# Mutating an antibody Fv against a MoaD/ThiS family protein

The target, a bacterial MoaD/ThiS family protein: MNKLQVLGRAGHTELVWEREKVEEEDPETLEVIAEAERIVNEAFARGQAVFRLDDPDGTAERIHEFDATAPLTVVVPRIAGG

The starting Fv, with heavy chain (HC) and light chain (LC) each numbered sequentially: VH: QVQLVQSGAEVKKPGSSVKVSCKASGGNVNDFVVSWVRQAPGQGLEWMGWILSVLGNTNYAQKFQGRVIITADESSNTAYMELNSLKSEDTAVYYCAKNNFTLNLSNGSPGGLWFAIWGQGTMVTVSS VL: DIVLTQTPLSLPVSLGDQASISCRSSQSLVNSNGNNYLHWYLQKPGQSPKLLIYKASNRASGVPDRFSGSGSGTDFTLKISRVEAEDLGVYFCSQGLDNYPPTFGAGTKLELK

Modelled complex:
């Protein structure tokens, strides 16, 4: 299972897909991945940080391009001021 | 592999300030958490604060709140720690360290910190 | 703040000995996902600290397998199966539990008898 999680003030947006259905070229799955890529690319354009984790408690690694094979991709809003 | 190289030793008078630099190579300073930790002569380790500059986050130990400023500069790939109003008890070796971290998926804050890579240390001596 | 108590504070050994160092936490170091956020560092004389063990039992890259970490909750142990000269120095435990400032134990000096 692969997931994109976009964190937000009222909650988060979540997109989920399965590697097996990607290999099958399932149209609904490919559409979900296209949406996930669009969201991540918009996050990069806005200067938001995107992290890869291998599981919810894994080490966070900042990434600079979308990877549909990542187990968990997390978009974090930019925090104004420090 | 990330490496951290710090600026040289400094001798300061009480009441002055010091700014120690920590230059990263093999990775971008904006991509990870940088902590500052000090060690007074013959003493243990004391965490001062951290920065995760891509998120605009800083966190300071309560003891140093109001005296410490931690910053990072992406263009020079360098983190900085400034300690103001120096006292003789601030005499110590100051380390920068790269933290590995996990994310709190409820709010996006870093947690679960450990100090994966350390700079070589910067001796700061505060004396009259 | 979370207090870490190390025992012993000094551990004299002969080369080839097995060594064991304890770290006890003032509260549980288990986070919401079941991981223990207790870590071990070695500071050799004249050097900066280096990571040995993270999250109780995971060896950092390049750390020999004679080092092992164990424990859960509040009680943790670092073991060295056969002490070598390069292992001499001060060992620190540290915690990085969510929402707490990182803290360190006072250190255990591993030294020759």
């Amino acid at each position: 299972m692969n997931k994109l999680q976009v964190l937000g003030r009222a909650g988060h947006t979540e997109l989920v897909w399965e590697r097996e259905k990607v290999e099958e070229e399932d149209p609904e799955t490919l559409e979900v991945i296209a949406e996930a890529e669009r969201i991540v690319n918009e996050a990069f354009a806005r200067g938001q940080a995107v992290f890869r984790l291998d599981d919810p408690d894994g080490t966070a690694e900042r990434i600079h391009e979308f990877d549909a094979t990542a187990p968990l991709t997390v978009v974090v809003p930019r925090i104004a001021g420090g | 592999q990330v490496q951290l190289v710090q600026s040289g030793a400094e001798v300061k008078k009480p009441g002055s300030s010091v700014k120690v630099s920590c230059k990263a190579s093999g990775g971008n300073v904006n991509d990870f958490v940088v902590s500052w930790v000090r060690q007074a002569p013959g003493q243990g380790l004391e965490w001062m604060g951290w920065i995760l500059s891509v998120l605009g986050n800083t966190n300071y130990a309560q003891k140093f709140q109001g005296r410490v400023i931690i910053t990072a500069d992406e263009s020079s790939n360098t983190a900085y720690m400034e300690l103001n109003s120096l006292k003789s008890e601030d005499t110590a070796v100051y380390y920068c360290a790269k933290n590995n971290f996990t994310l709190n998926l409820s709010n996006g804050s870093p947690g679960g910190l450990w100090f994966a890579i350390w700079g070589q240390g910067t001796m700061v001596t505060v004396s009259s | 703040d979370i207090v870490l108590t190390q025992t012993p504070l000094s551990l004299p050994v002969s080369l080839g000995d097995q060594a064991s160092i304890s770290c006890r936490s003032s509260q549980s170091l288990v986070n919401s996902n079941g991981n223990n956020y207790l870590h071990w560092y070695l500071q050799k004389p004249g050097q900066s600290p280096k990571l040995l063990i993270y999250k109780a039992s995971n060896r950092a890259s390049g750390v020999p397998d004679r080092f092992s970490g164990s424990g859960s909750g509040t009680d943790f142990t670092l073991k060295i199966s056969r002490v070598e000269a390069e292992d001499l120095g001060v060992y620190f435990c540290s915690q990085g539990l969510d929402n707490y400032p990182p803290t360190f134990g006072a250190g255990t000096k591993l030294e020759l008898k």

All structures and effects described here came from prediction rather than measurement, and may not reflect real binding.

## CDR-H2 and the surrounding loops

In round 1, the HC N57G mutation boosted predicted affinity for the target. HC N57, in CDR-H2, had only grazed target I79, and glycine made no lasting contact. Elsewhere, HC T102 lost its hydrogen bond to the backbone of target G58. These contacts did not explain the gain, but the variant became the parent sequence.

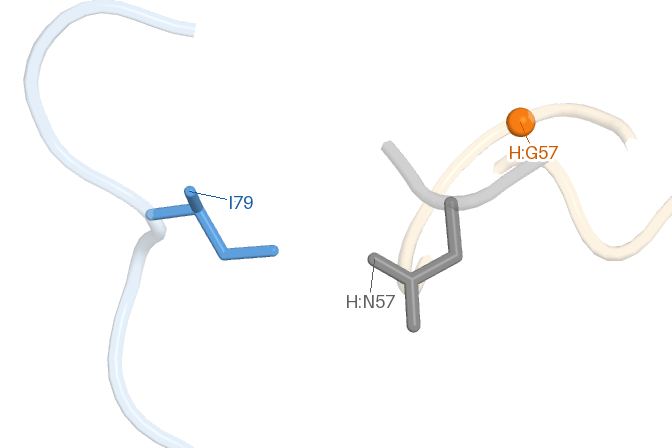
HC N57G near target I79, with the old side chain in gray, the new one in orange and target residues in blue. Dashes in these pictures mark polar contacts in a single prediction; the text counts only contacts that most of the models share.

Round 2 tried HC V54S, which left the modelled complex about as stable as before. Valine had rested against target A49 and R62, while serine kept only R62. The contact with A49 therefore seemed dispensable. The parent sequence was retained.

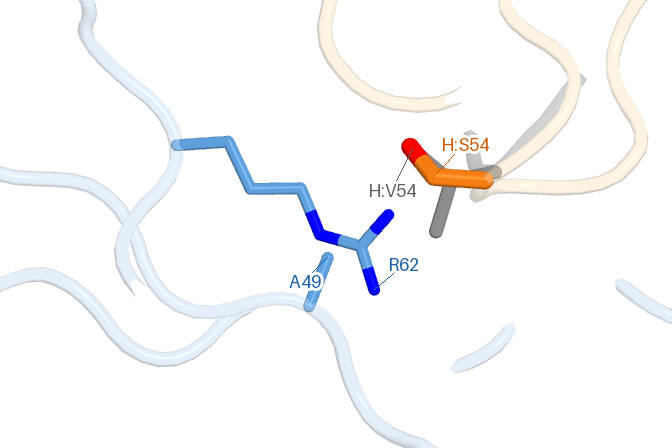
HC V54S with target A49 and R62.

Round 3 combined HC G57A/N99D with LC Y37F, a set I'd call neutral for predicted binding. Neither HC position held a steady contact before or after. In CDR-L1, phenylalanine lacked the hydroxyl through which LC Y37 had hydrogen-bonded to target D57, but its ring lay against that residue. Packing may have compensated for the bond, though the combination left this uncertain. None of the mutations was kept.

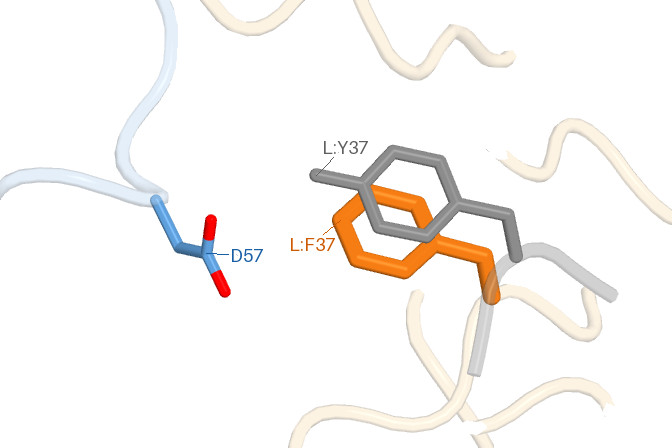
LC Y37F with target D57.

## The strand surface and its borders

In round 4, the HC L103S mutation severely compromised predicted affinity. This CDR-H3 leucine had nestled against target F51 and V74, both on strands, and A60 in a loop. With serine, the antibody could no longer be placed reliably on the target. A small polar side chain probably could not cover this hydrophobic patch, and because the mutation came alone, it marked HC L103 as a likely anchor. Leucine stayed.

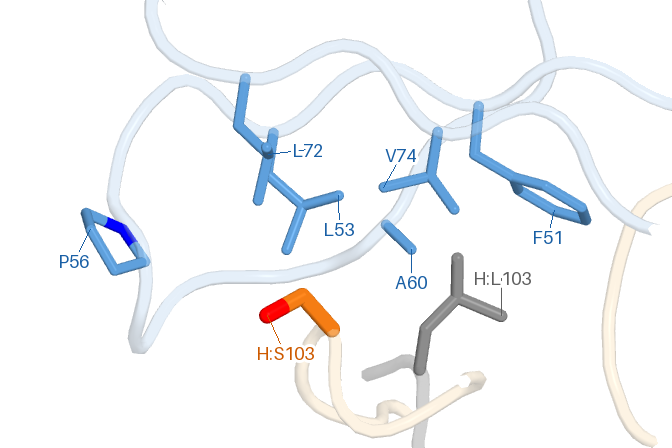
HC L103S with target F51, L53, P56, A60, L72 and V74.

Round 5 introduced HC V54A/L55I/L113M, which stabilized the modelled complex. HC A54 gave up target A49, stayed against R62 and formed a hydrogen bond involving the backbone with R78. HC I55 kept leucine's contacts with target F51 and V76 and added I79, through both packing and a backbone-to-backbone hydrogen bond. HC position 113, in CDR-H3, had no stable contact as either residue. Packing against target D57 also passed from LC N35 to LC Y37.

A closer fit of CDR-H2 along the target's R78–I79 loop was a plausible cause, although no single mutation could be credited. All three entered the parent sequence.

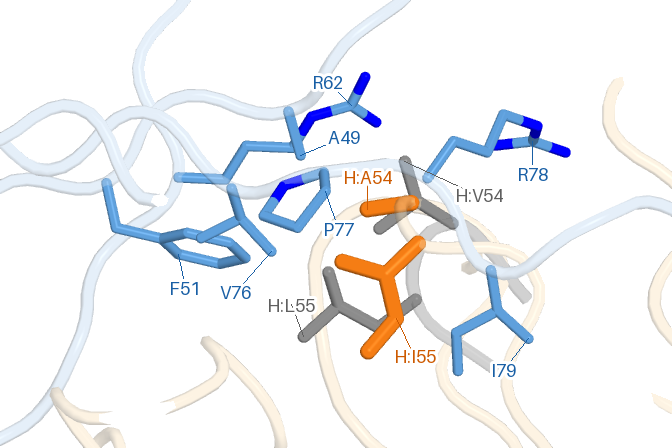
HC V54A/L55I with target A49, F51, R62, V76, R78 and I79.

Round 6 tested HC I55Y, which I'd rate as neutral for computed binding. Tyrosine still lay against target F51 and I79, but lost V76 and the backbone bond to I79. HC D31 gained packing with target H64, while HC T102, LC N31 and LC N35 lost interactions with target D57. The position apparently had room for an aromatic ring, and the backbone bond did not look essential. Isoleucine was retained.

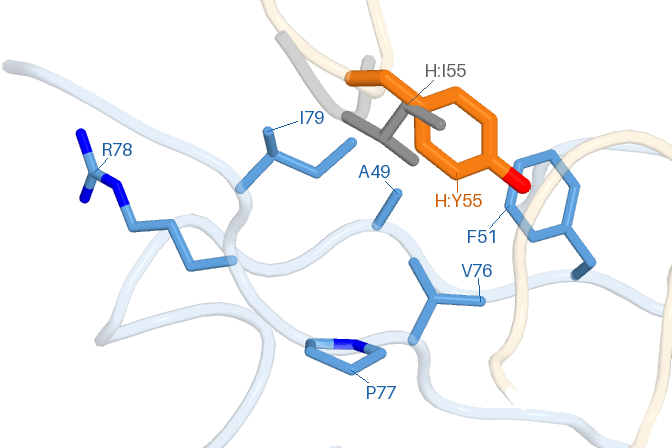
HC I55Y with target F51, V76 and I79 among the neighboring residues.

In round 7, the CDR-H3 mutations HC T102D/L105V/W114Y sharply compromised predicted affinity. HC L105 had sat against target P56 and V74, whereas the shorter valine merely brushed Q5, L7, D57, L72 and V74. HC position 102 left target D57 to lie against G58 and hydrogen-bond with T59, including its backbone. HC position 114 only skimmed T59 as either residue. Meanwhile, LC N31, N35 and Y37 all lost their hydrogen bonds to target D57.

Looser hydrophobic packing could have been responsible, as could repulsion between the new aspartate and target D57. The round could not separate these causes, and the set was discarded.

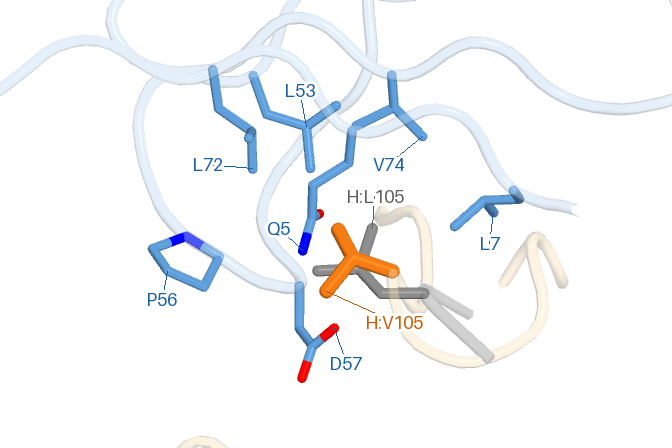
HC L105V with nearby target residues including P56, D57, L72 and V74.

Round 8 tried HC G57A alone and left the predicted stability of the complex essentially unchanged. Both residues made only glancing contact with target I79. Since alanine served as well as glycine, the gain in round 1 may have come from removing asparagine rather than from glycine's unusual backbone freedom. Glycine remained in the parent sequence.

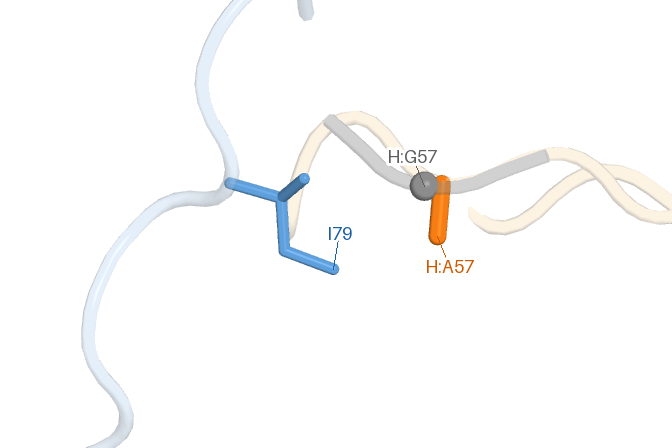
HC G57A near target I79.

## CDR-H1, CDR-H3 and the charged residues

Round 9 brought together HC D31N/G57A/N107L, which I'd call a loser for predicted binding. HC D31, in CDR-H1, had formed a salt bridge with target R62 and a hydrogen bond with H64. Uncharged asparagine still lay against R62 and hydrogen-bonded to it, but lost both the salt bridge and the bond to H64. HC A57 still grazed target I79. In CDR-H3, HC L107 lost asparagine's faint contacts with target L7 and P77, and HC L105 came away from target P56.

HC G57A had been harmless alone, so suspicion fell on the other two mutations, with the lost charge a reasonable but unproven cause. The set was dropped.

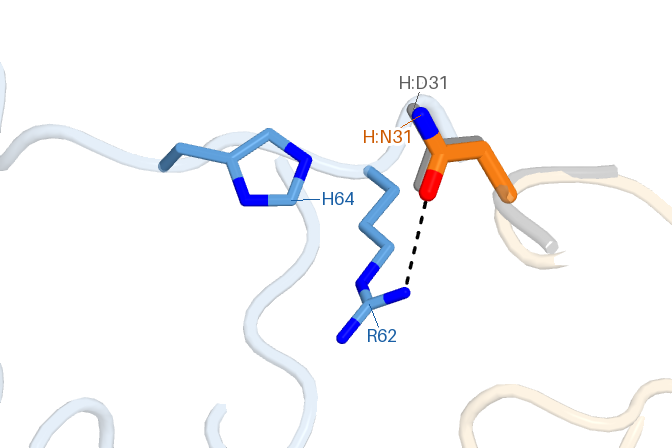
HC D31N with target R62 and H64.

In round 10, the HC N104L mutation compromised predicted affinity. This CDR-H3 position had only marginal contact with target L7 before and after, and the one change elsewhere was that LC Y37 stopped packing against target D57. The contacts offered little explanation. Asparagine may have helped shape the loop between HC L103 and L105, and it was kept.

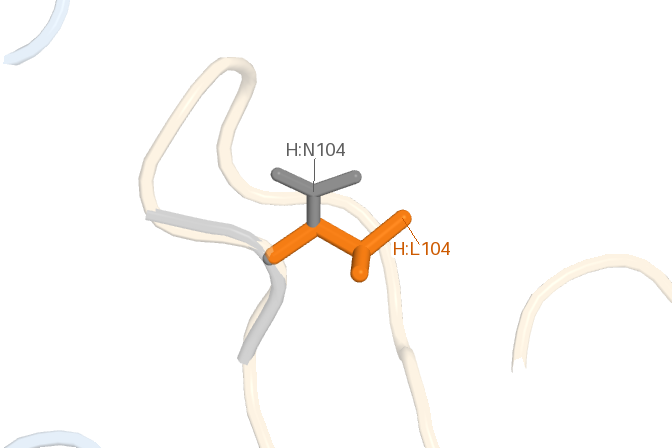
HC N104L, with no target residue close enough to be drawn.

Round 11 tested HC T102R, which left the modelled complex about equally stable. Arginine preserved threonine's packing with target D57 and added a salt bridge to it, while HC L103 gained contact with target V76. A new ion pair does not guarantee a benefit, and here the cost of desolvating and ordering a long side chain may have offset the attraction. The parent sequence kept threonine.

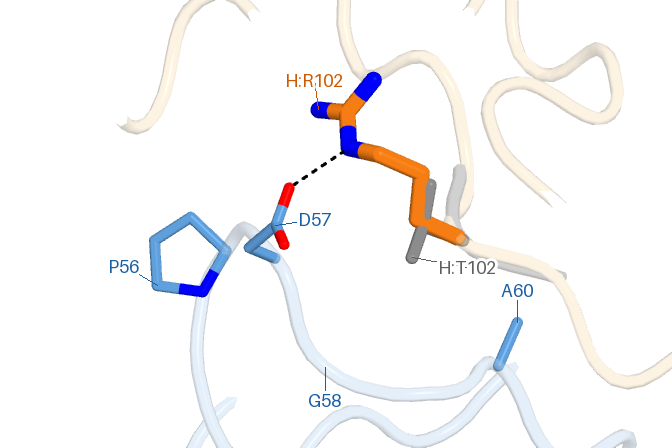
HC T102R with target P56, D57, G58 and A60.

Round 12 tried HC D31Y, which I'd call a heavy loser for predicted binding. Tyrosine lay against target R62 and H64 and still hydrogen-bonded to H64, but could not form the salt bridge. HC I55 also lost its backbone bond to target I79. Together with round 9, this suggested that R62 favored a negatively charged partner, and the ring's bulk may have added to the penalty. Aspartate stayed.

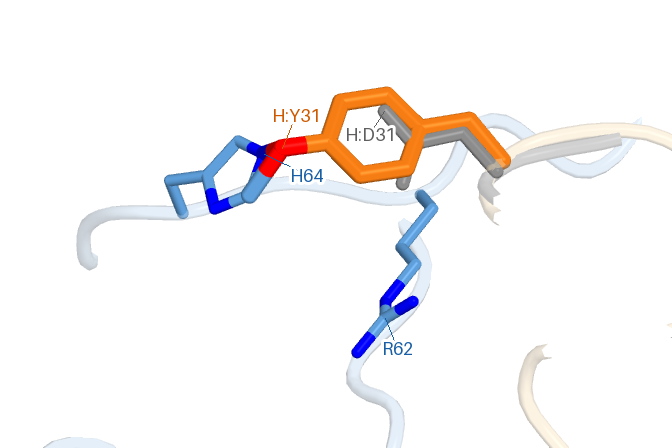
HC D31Y with target R62 and H64.

## CDR-L1 and the heavy-chain loops

In round 13, HC S53G together with LC N35D/Y37V greatly compromised predicted affinity. HC position 53, in CDR-H2, only brushed target R78 either way. LC N35 and Y37 had both hydrogen-bonded to target D57, with the tyrosine also packing against it, and neither replacement held any steady contact. LC N31 and N33 lost their bonds to target D57 as well.

Aspartate probably repelled the target's carboxylate, and valine offered neither tyrosine's reach nor its hydroxyl. Their separate contributions were unknown, and the parent sequence was retained.

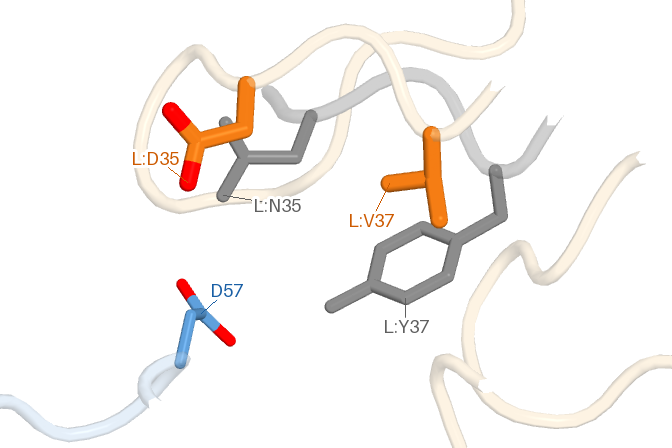
LC N35D/Y37V with target D57.

Round 14 paired HC S53G/N100L with LC N35G and left the computed stability of the complex about the same. HC G53 lost the faint contact with target R78, and HC L100, in CDR-H3, rested against target T59 just as asparagine had. LC G35 gave up the hydrogen bond to target D57 and stayed only loosely in touch, while LC Y37 lost its packing there.

Because HC S53G and the loss of the LC N35 bond were both tolerated here, the drop in round 13 more likely came from the added charge, the loss of the tyrosine, or both. These mutations were not carried forward.

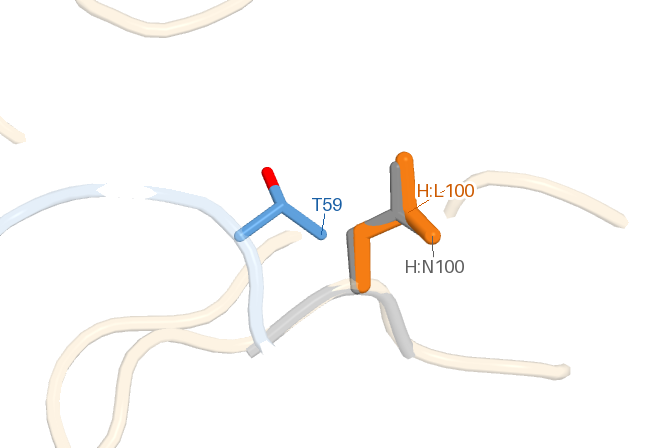
HC N100L with target T59.

Round 15 introduced HC G56E, which I'd call neutral for modelled binding. This CDR-H2 glycine had skimmed target R78 and I79. Glutamate skimmed only I79 and formed no salt bridge with R78, while LC Y37 lost its packing with target D57. The new charge apparently found no partner, and glycine was kept.

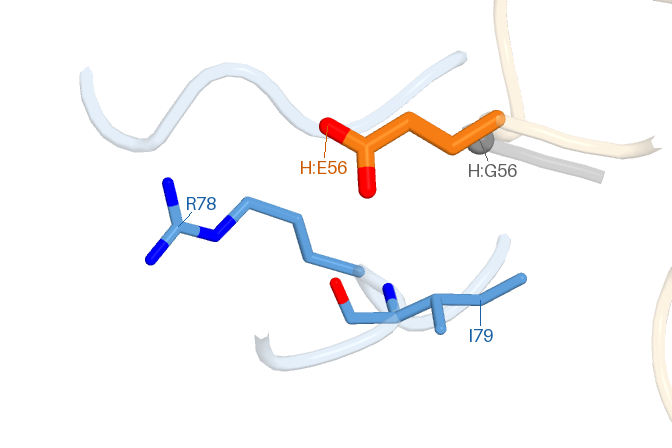
HC G56E near target R78 and I79.

In round 16, the HC N107T mutation spared predicted affinity. Asparagine had made fleeting contact with target L7 and P77, and threonine did so with L7 alone. Exchanging one small polar residue for another seemed to matter little at this edge of the interface. The parent sequence stayed as it was.

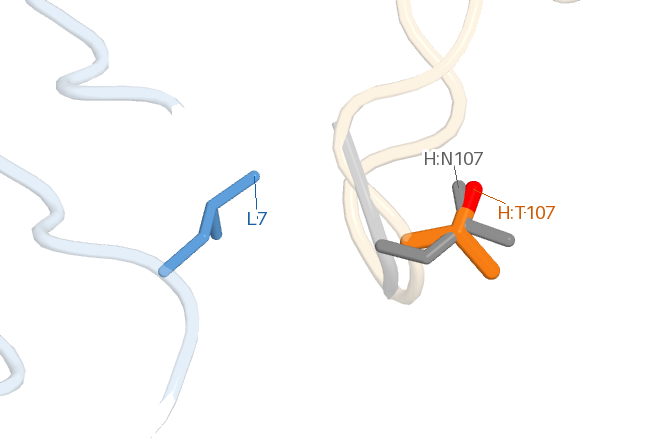
HC N107T near target L7.

Round 17 tested HC F101Y, which destabilized the modelled complex. Like phenylalanine, tyrosine lay against target F51 and A60 and kept the backbone-to-backbone hydrogen bond with A60. Elsewhere, HC D31 gained packing with target H64 and LC Y37 lost it with target D57. These shifts did not clearly account for the decline. The added hydroxyl may have been poorly accommodated in nonpolar surroundings, and phenylalanine stayed in CDR-H3.

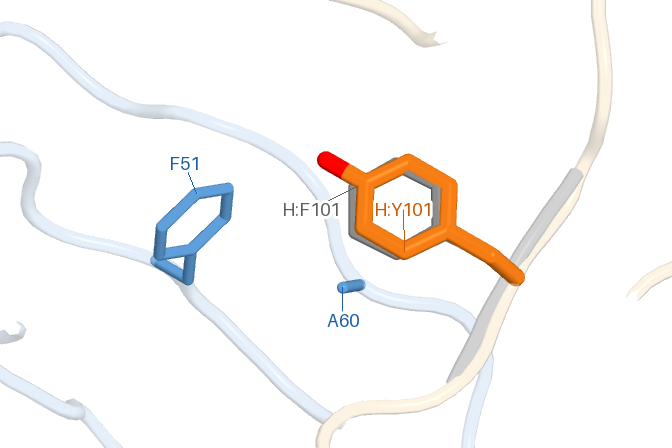
HC F101Y with target F51 and A60.

Round 18 tried LC N33Y, which I'd call a winner for predicted binding. Asparagine had touched target D57 and hydrogen-bonded to it. Tyrosine gave up that bond but spread across both P56 and D57. Aromatic rings often stack well against proline, and with LC N31, N35 and Y37 still bonding to target D57, the broader packing probably outweighed the loss. The mutation was kept.

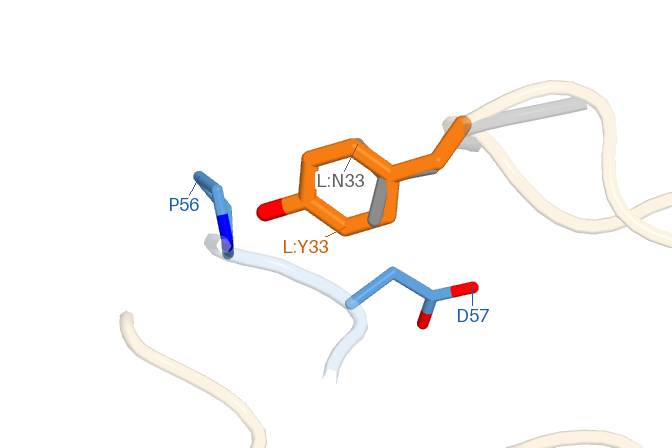
LC N33Y with target P56 and D57.

## The interface as a whole

The best design carried HC V54A/L55I/N57G/L113M and LC N33Y. It was predicted to bind far better than the starting Fv, and its interface was modelled with confidence.

Its sequence was: VH: QVQLVQSGAEVKKPGSSVKVSCKASGGNVNDFVVSWVRQAPGQGLEWMGWILSAIGGTNYAQKFQGRVIITADESSNTAYMELNSLKSEDTAVYYCAKNNFTLNLSNGSPGGMWFAIWGQGTMVTVSS VL: DIVLTQTPLSLPVSLGDQASISCRSSQSLVNSYGNNYLHWYLQKPGQSPKLLIYKASNRASGVPDRFSGSGSGTDFTLKISRVEAEDLGVYFCSQGLDNYPPTFGAGTKLELK

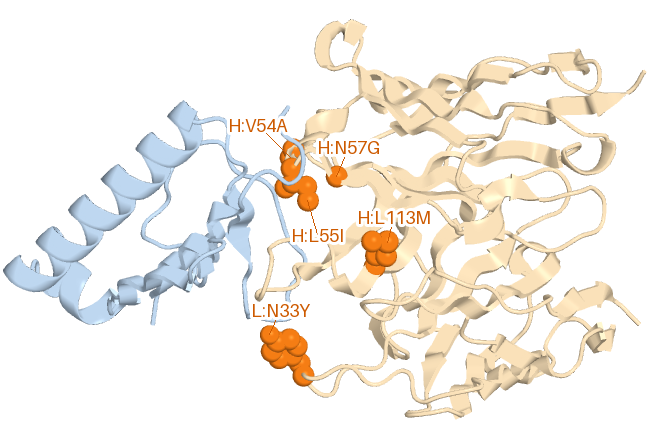
The whole final complex, with the target in pale blue, the binder in pale orange and the side chains that differ from the start as orange spheres.

The predictions favored substantial nonpolar side chains over the target's F51, A60, V74 and V76. Leucine at HC 103 and phenylalanine at HC 101 mattered most clearly, since serine at the first and tyrosine at the second each lowered predicted affinity. Leucine at HC 105 extended this cover to target P56, though it was changed only in combination. HC 55 accepted either isoleucine or tyrosine against target F51 and I79.

Around that patch, the predictions favored aspartate at HC 31 facing target R62 and H64. Target D57 was well served by uncharged hydrogen-bond donors at LC 31, 35 and 37, of which no single one appeared essential, with an aromatic ring at LC 33 reaching target P56. Small residues suited HC 54 and 57, and asparagine was preferred to leucine at HC 104.

The changes to avoid, by these predictions, were shrinking the CDR-H3 leucines or adding polarity at HC 101 and 103, removing the charge at HC 31, and probably placing an acid beside target D57, as both sets that did so fared far worse. Adding arginine at HC 102 or glutamate at HC 56 brought no predicted benefit.